# A minibinder against a Fulvivirga response regulator

The target was a response regulator transcription factor from Fulvivirga.

Target sequence: MANDTRLLIVEDDPNLGEVLNEYLRLKGFTTVLCRNGEEGGNAFAGGTFDLIILDIMMPKKDGLTLAREIRNTSQIPIIFLTARNQREDVITGLAAGADDYMVKPFSMEELLLRIKAILRRSAPVREDIFTEIKIGELLFNPLTRTLSNGKEGWNLTSRESDLLCLMAKNMNRITSRKQALTEIWGDDSYFNARSMDVYINKLRKHLKADNNLQIITVHGEGFKLVNLS

Starting binder: NNRDEFVEKLMDIVAFFLQQFYEKGYSLKDLEKLADEILDLIEMRASDVDEVVEELVSNLEEGAGDDKMFREFIKIVKEKYKERQ

A model of the two together, with the target as the first chain:
């Protein structure tokens, strides 16, 4: 966990705000807590942050308005906090550029896992100076989310790239379903698991560019990226 | 590309709300409202609505397997999209 990761928390409930602030500081984050959208907007403009946790319903400036303003100048990850009955606000917020949401009430551990998943999405898998990872005869660039065979290249989505990074890290070994879901989606829910299987199949199609590469399903456990050469 | 990324975001939205419905219960009207909201989002944001809807439905069908709620949601999306054309 990077000790210099800075989180902006915008939450008008004083109890939830303090619990979020203290919990995330305990987990090693630097946090700034704001109690309304106006404070959140001012703090964002005056500082540098890696992720924003943003309540939709707030006095002075609501979370949707703040998210739209942030997206005029930044692609910083945004997680909405929302009430169960606010579906159209959540969908509108996600359309405005939010990366995830948590429905109140939620566990702090659940929120932490989603924060880690979002922040880890672009993290280097290795400490070397190269951005490309060789997978069989293919070259994978996680920064640009591209896969290439030296003559042609194609783009991967965020989920495809994250899955491939994780499986490449565990090359020839099992990547557990629970680990992949928790690290990439933030939880191992039933419908996220079904969504992951879609992206595993898309990766299988991409990897056909190298006949020696396979993604093997290990029933009841997970997936294994193997090189048969 | 932007289309594949947008479809991926749509899959995340659908998975989240179907999970809520699975855990807490739902009515047919809940699925219909979600389908309308997803289609509204696509029509508002996509430059090629037909291709986005087709790809989303294809991904949902692949992910659904035999799950009844998932398959019912897909049917509703298809029916509502057809009505919008």
């Amino acid at each position: 966990m990077a000790n210099d990761t800075r989180l902006l928390i915008v939450e008008d409930d004083p109890n939830l705000g303090e619990v979020l602030n203290e919990y995330l500081r305990l987990k090693g984050f630097t946090t700034v807590l704001c109690r309304n959208g106006e404070e959140g907007g001012n703090a964002f403009a005056g500082g540098t942050f890696d992720l924003i946790i943003l309540d939709i319903m707030m006095p002075k400036k609501d979370g949707l308005t703040l998210a739209r303003e942030i997206r005029n100048t930044s692609q910083i990850p945004i997680i909405f906090l929302t009430a169960r009955n606010q579906r159209e606000d959540v969908i509108t917020g996600l359309a405005a550029g939010a990366d995830d949401y948590m429905v109140k009430p939620f566990s702090m551990e659940e929120l932490l896992l989603r924060i880690k998943a979002i922040l880890r999405r672009s993290a280097p898998v290795r400490e070397d100076i190269f951005t490309e990872i060789k997978i069989g005869e293919l070259l994978f660039n996680p920064l640009t989310r591209t896969l290439s065979n030296g003559k042609e290249g194609w783009n991967l989505t965020s989920r495809e790239s994250d899955l491939l990074c994780l499986m490449a890290k565990n090359m020839n070994r099992i990547t557990s379903r629970k680990q992949a879901l928790t690290e990439i989606w933030g939880d191992d829910s039933y419908f996220n698991a079904r969504s992951m299987d879609v992206y595993i199949n898309k990766l299988r199609k991409h990897l056909k560019a190298d006949n020696n590469l396979q993604i093997i399903t290990v029933h009841g456990e997970g997936f294994k990226l193997v090189n048969l050469s | 590309n932007n289309r594949d990324e947008f479809v991926e975001k749509l899959m995340d939205i659908v998975a989240f709300f179907l999970q809520q419905f699975y855990e807490k219960g739902y009515s047919l009207k809940d699925l219909e409202k979600l389908a309308d909201e997803i289609l509204d989002l696509i029509e508002m944001r996509a430059s090629d609505v037909d291709e986005v809807v087709e790809e989303l439905v294809s991904n949902l069908e692949e992910g659904a397997g035999d799950d009844k709620m998932f398959r019912e949601f897909i049917k509703i999306v298809k029916e509502k999209y057809k009505e919008r054309q």

Every complex described here was modelled, and every binding outcome was predicted from those models rather than measured.

## Helix 1 and the contacts around target Phe191

Trial 1 changed binder phenylalanine 16 to valine and asparagine 59 to serine. Phe16 had rested on target Val103, while Asn59 had touched target Val198 and hydrogen-bonded to Lys202. Predicted affinity held about level, so the starting design remained the template, the best design so far. Val16 only grazed target Tyr101, and Ser59 kept just the bond to Lys202, suggesting that the lost packing mattered little.

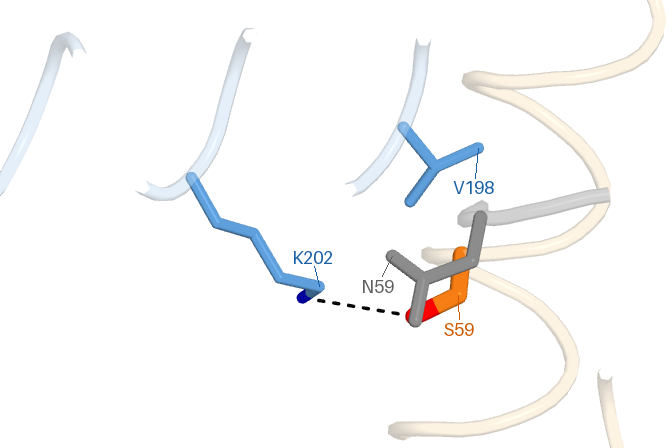
Binder asparagine 59 to serine beside target Val198 and Lys202, with the old side chain gray, the new one orange and target residues blue. In every panel, a dashed line is a polar contact in that particular model; a bond that most other predictions lack is treated as absent in the text.

Trial 2 took binder asparagine 1, which brushed target Asn155, to serine. The score was essentially unchanged, and the template stayed. Ser1 made no lasting contact, and although binder Ile13 picked up target Ile91, the chain's tip seemed to contribute little.

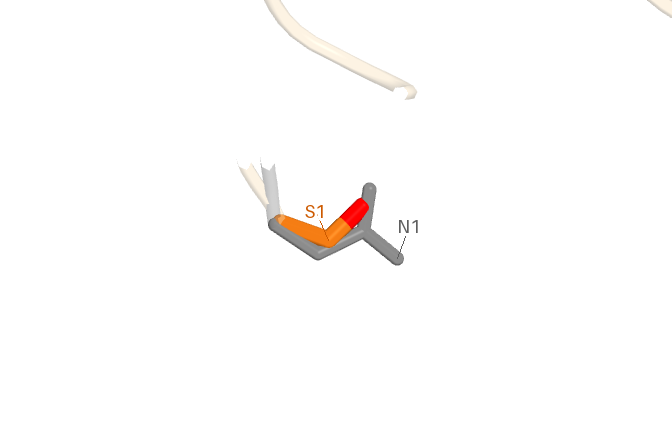
Binder asparagine 1 to serine, with the old binder laid onto the new pose and no target residue near enough to draw.

Trial 3 combined binder leucine 18 to phenylalanine with aspartate 67 to tyrosine. Both original residues had lain against target Phe191, and Asp67 had also touched and hydrogen-bonded to target Tyr190. The modelled interface deteriorated, and the pair was dropped. Both new rings reached Phe191, but the Tyr190 contacts vanished, as did binder Gln19's bond to the Phe191 backbone. Extra aromatic bulk was probably poor compensation for those hydrogen bonds.

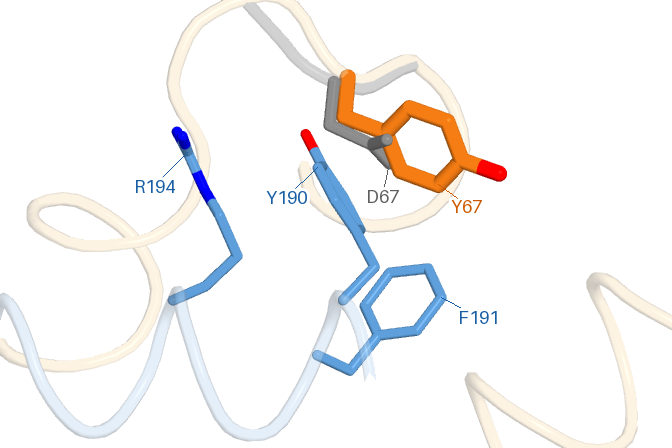
Binder aspartate 67 to tyrosine, with target Tyr190, Phe191 and Arg194.

Trial 4 changed binder isoleucine 13 to valine and glutamine 19 to leucine. Ile13 had leaned on target Leu94. Gln19 had touched target Ser189 and Phe191 and hydrogen-bonded to the backbone of Tyr190 and Phe191. Predicted affinity fell sharply, leaving the template in place. Val13 still met Leu94, whereas Leu19 retained only packing on Phe191. Leucine's side chain cannot form hydrogen bonds, making it the likelier culprit, though it was not tested alone.

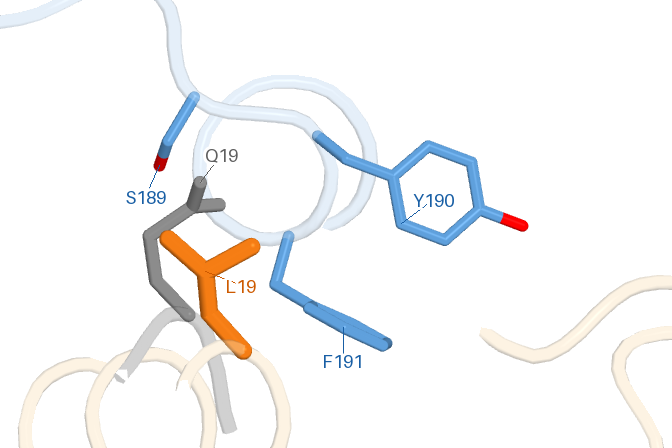
Binder glutamine 19 to leucine, with target Ser189, Tyr190 and Phe191.

## The target helices bearing Arg87 and Lys202

Trial 5 paired binder glutamate 37 to valine with glutamate 62 to tryptophan. Glu37 had formed a salt bridge with target Arg87, touched Ile91 and sat near the like-charged Glu88. Glu62 had lain against target Val198 and Asn201, hydrogen-bonding to the latter. The variant was inferior by the score and was set aside. Val37 touched only Ile91, while Trp62 extended its packing to target Asp197 but lost the hydrogen bond. The added nonpolar surface apparently did not repay the lost polar pairings.

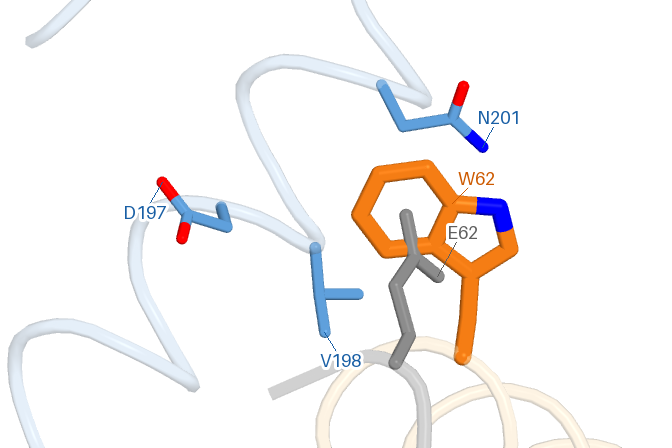
Binder glutamate 62 to tryptophan, with target Asp197, Val198 and Asn201.

Trial 6 changed binder phenylalanine 17 to glutamate and glycine 63 to tyrosine. Phe17 had covered target Arg87, Val90 and Ile91, and the backbone of Gly63 had hydrogen-bonded to target Arg194. This design was far inferior by the score and was discarded. It could not be placed reliably on the target, so its contacts were unknown. A charge facing a largely hydrophobic patch, or a large ring in glycine's small space, could each have been responsible.

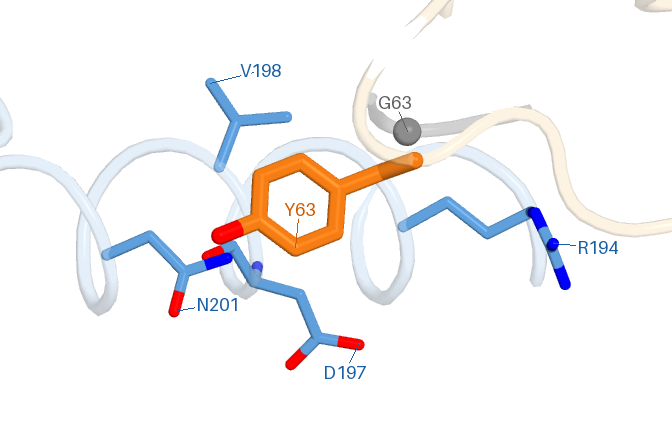
Binder glycine 63 to tyrosine, laid onto the earlier design's pose, with target Arg194, Asp197, Val198 and Asn201.

Trial 7 made one substitution, binder asparagine 59 to aspartate, at the residue that touched target Val198 and hydrogen-bonded to Lys202. Predicted affinity rose, and this design became the template. Asp59 kept the Val198 contact and formed a salt bridge with Lys202, while binder Arg45 settled against target Ala95. Aspartate has nearly the shape of asparagine, so the gain plausibly came from adding a complementary charge without disturbing the fit.

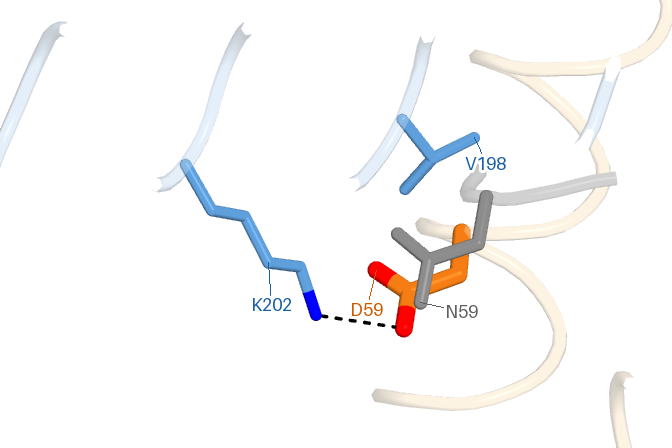
Binder asparagine 59 to aspartate, with target Val198 and Lys202.

Trial 8 changed binder glutamine 20 to aspartate and aspartate 59 to glutamate. In the template, Gln20 hydrogen-bonded to target Asn85, and Asp59 paired with Lys202. The modelled interface deteriorated, so neither substitution was kept. Glu59 preserved the salt bridge and Val198 packing, but Asp20 had no stable partner, and binder Met11 left target Ser195. The cost may have come from shortening residue 20, lengthening residue 59, or both.

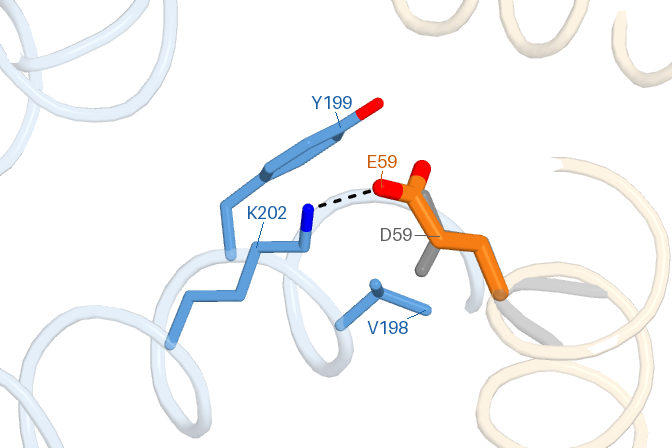
Binder aspartate 59 to glutamate, with target Val198, Tyr199 and Lys202.

Trial 9 took binder aspartate 59 to tyrosine and glutamate 62 to methionine. These acids had flanked target Val198, bonding to Lys202 and Asn201 respectively. Predicted affinity fell, and the template stood. Tyr59 spread over target Val198, Tyr199 and Lys202 without a salt bridge, and Met62 touched only Val198. As in trial 5, packing seemed a weak replacement for polar partners.

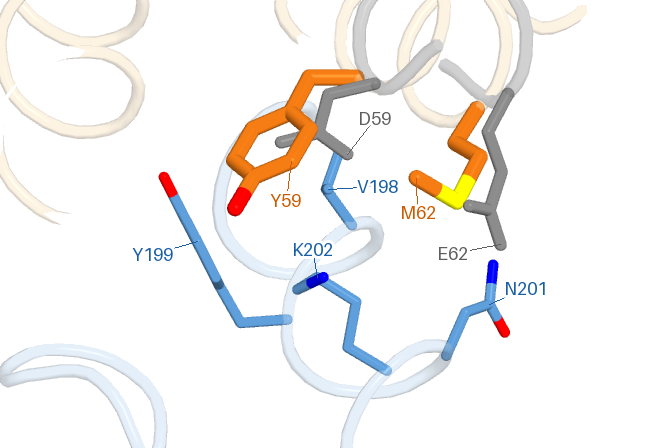
Binder aspartate 59 to tyrosine and glutamate 62 to methionine, with target Val198, Tyr199, Asn201 and Lys202.

## Helices 1 and 2 near target Thr157 and Ile91

Trial 10 changed binder glutamate 8 to glutamine. Glu8 had nestled against target Thr157, Arg159 and Tyr199, hydrogen-bonding to Thr157 and to the backbone of Ser158 and Arg159. The score scarcely moved, and the template was retained. Gln8 rebuilt much the same network, although binder Glu5 lost its salt bridge with target Arg145. Shape and hydrogen bonding appeared to matter more than charge at position 8.

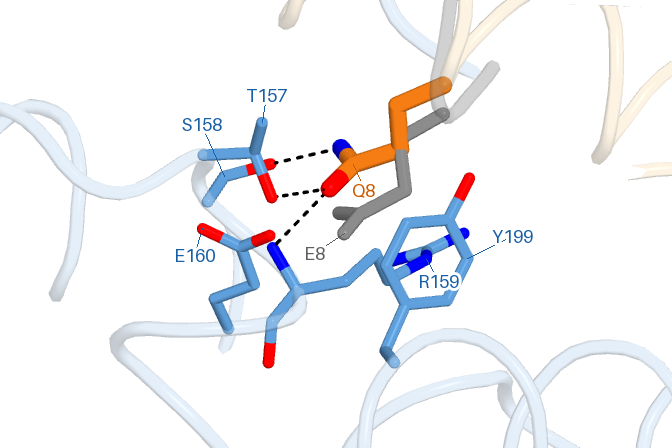
Binder glutamate 8 to glutamine, with target Thr157, Ser158, Arg159, Glu160 and Tyr199.

Trial 11 changed binder leucine 41, which rested on target Leu94 and Ala95, to proline. Predicted affinity stayed about the same, and the substitution was not adopted. Pro41 met target Ile91 instead, and binder Phe16 gained packing on target Val103. Proline usually strains a helix, but the shifted contacts may have offset any cost.

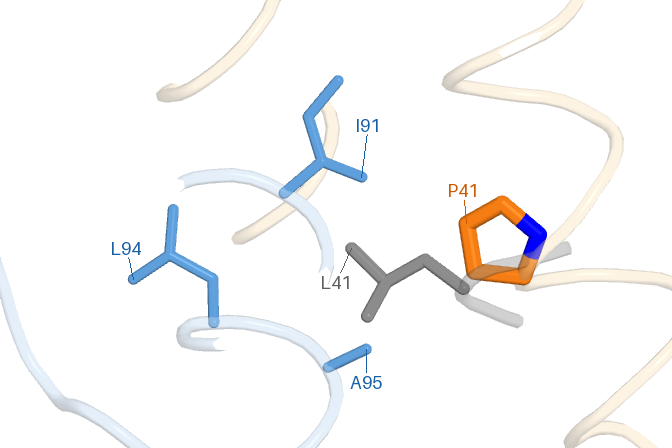
Binder leucine 41 to proline, with target Ile91, Leu94 and Ala95.

Trial 12 combined binder phenylalanine 17 to tyrosine with methionine 44 to lysine. In this template, Phe17 lay against target Arg87, and Met44 only skimmed target Ala95. The modelled interface improved, and both substitutions entered the template. Tyr17 hydrogen-bonded to the Arg87 backbone and contacted Arg87, Val90 and Ile91, while Lys44 had no persistent target contact. Adding a hydroxyl while keeping the ring offered a plausible explanation, though the two effects were not separated.

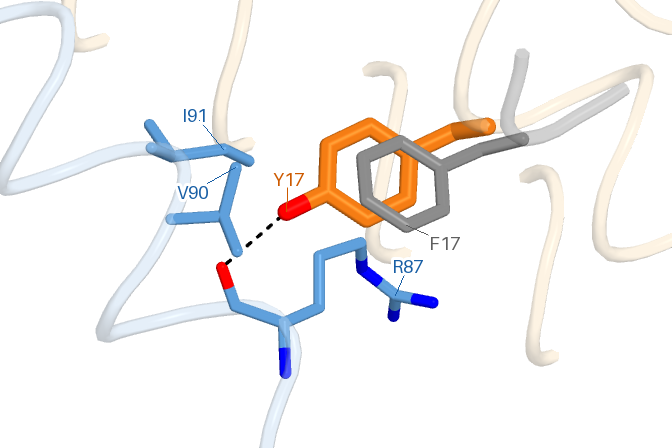
Binder phenylalanine 17 to tyrosine, with target Arg87, Val90 and Ile91.

## Around target Arg159 and Arg194

Trial 13 changed binder aspartate 12 to glutamine and glutamate 62 to leucine. Asp12 had formed a salt bridge with target Arg159, and Glu62 had held its hydrogen bond to target Asn201. Predicted affinity fell, and both substitutions were rejected. Gln12 made only glancing contacts, and Leu62 touched Val198 and Asn201 without the bond. Binder Lys9 gained a hydrogen bond to the backbone of target Ala98, but the lost polar interactions probably outweighed it.

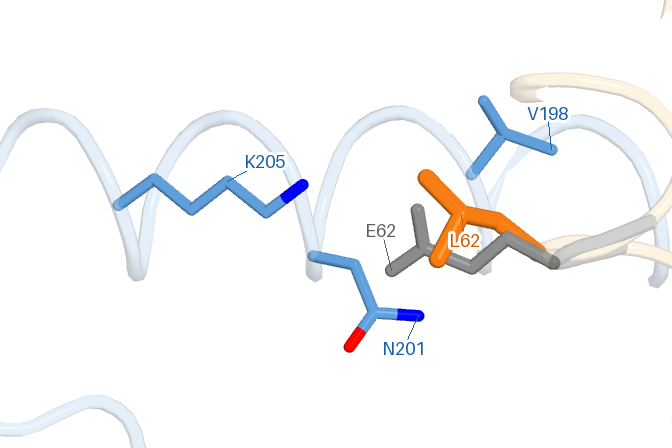
Binder glutamate 62 to leucine, with target Val198, Asn201 and Lys205.

Trial 14 took binder lysine 9 to alanine and aspartate 66 to proline. Lys9 had lightly touched target Leu94, Gly97 and Ala98, and Asp66, in a loop, had grazed target Arg194. The result was inferior by the score, so the template stayed. Ala9 lost steady contact, Pro66 still grazed Arg194, and binder Lys33 lost its salt bridge with target Glu88. These peripheral changes did not clearly explain the decline.

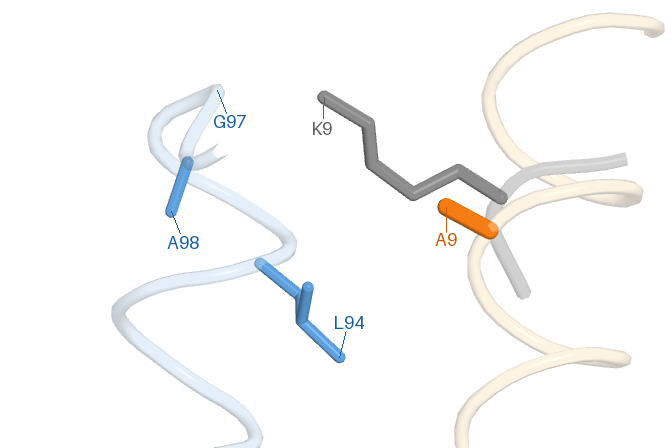
Binder lysine 9 to alanine, with target Leu94, Gly97 and Ala98.

Trial 15 changed binder glycine 63 to alanine and phenylalanine 70 to methionine. Gly63 now made only faint contact with target Arg194 and Val198, while Phe70 lay against target Phe191 and Arg194. The variant was superior by the score and became the template. Ala63 touched Arg194 and bonded to it through its backbone, while Met70 kept only Phe191. A methyl group may have steadied the helix and filled a space too tight for trial 6's tyrosine, though Met70 could also have contributed.

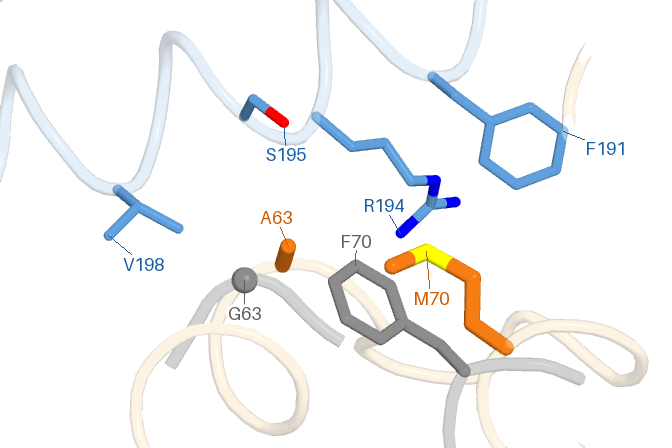
Binder glycine 63 to alanine and phenylalanine 70 to methionine, with target Phe191, Arg194, Ser195 and Val198.

## What the target favored

The best design came from trial 15 and carried Tyr17, Lys44, Asp59, Ala63 and Met70. It was far superior to the start by the score, with a confidently predicted interface.

Final binder: NNRDEFVEKLMDIVAFYLQQFYEKGYSLKDLEKLADEILDLIEKRASDVDEVVEELVSDLEEAAGDDKMMREFIKIVKEKYKERQ

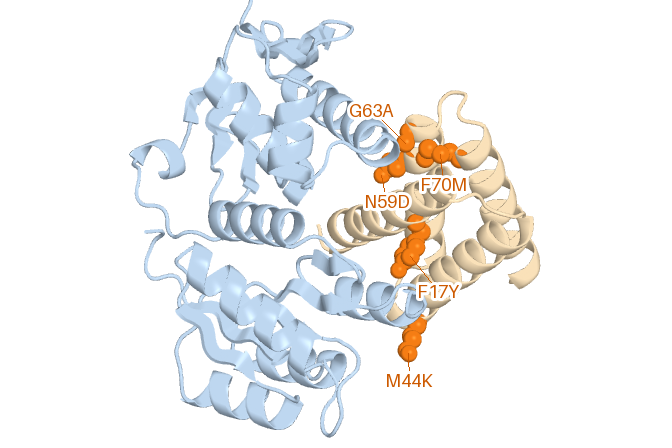
The final complex, with the target pale blue, the binder pale orange and side chains that differ from the start as orange spheres.

The predictions favored enclosing target Phe191 with binder Ala15, Leu18, Tyr22, Met69 and Met70, while binder Gln19 and Asp67 supplied hydrogen bonds nearby. They favored a ring at binder position 17 against target Arg87, although Tyr17 showed only that packing in the final model, and a small residue at position 63 beside target Arg194.

Around these contacts, the models favored acids facing the target's basic residues: binder Asp12 with Arg159, Glu37 with Arg87 and, best supported, Asp59 with Lys202. Binder position 8 accepted either glutamate or glutamine for its hydrogen bonds near target Thr157, and position 62 suited a glutamate bonding to target Asn201.

The predictions disfavored trading polar partners for hydrophobic side chains at binder positions 19, 37, 59, 62 and 67, and combining an acid at 17 with bulk at 63. Each of these warnings came from paired substitutions, but the pattern was consistent: designs fared best in the models when they kept their polar contacts and adjusted the fit in small steps.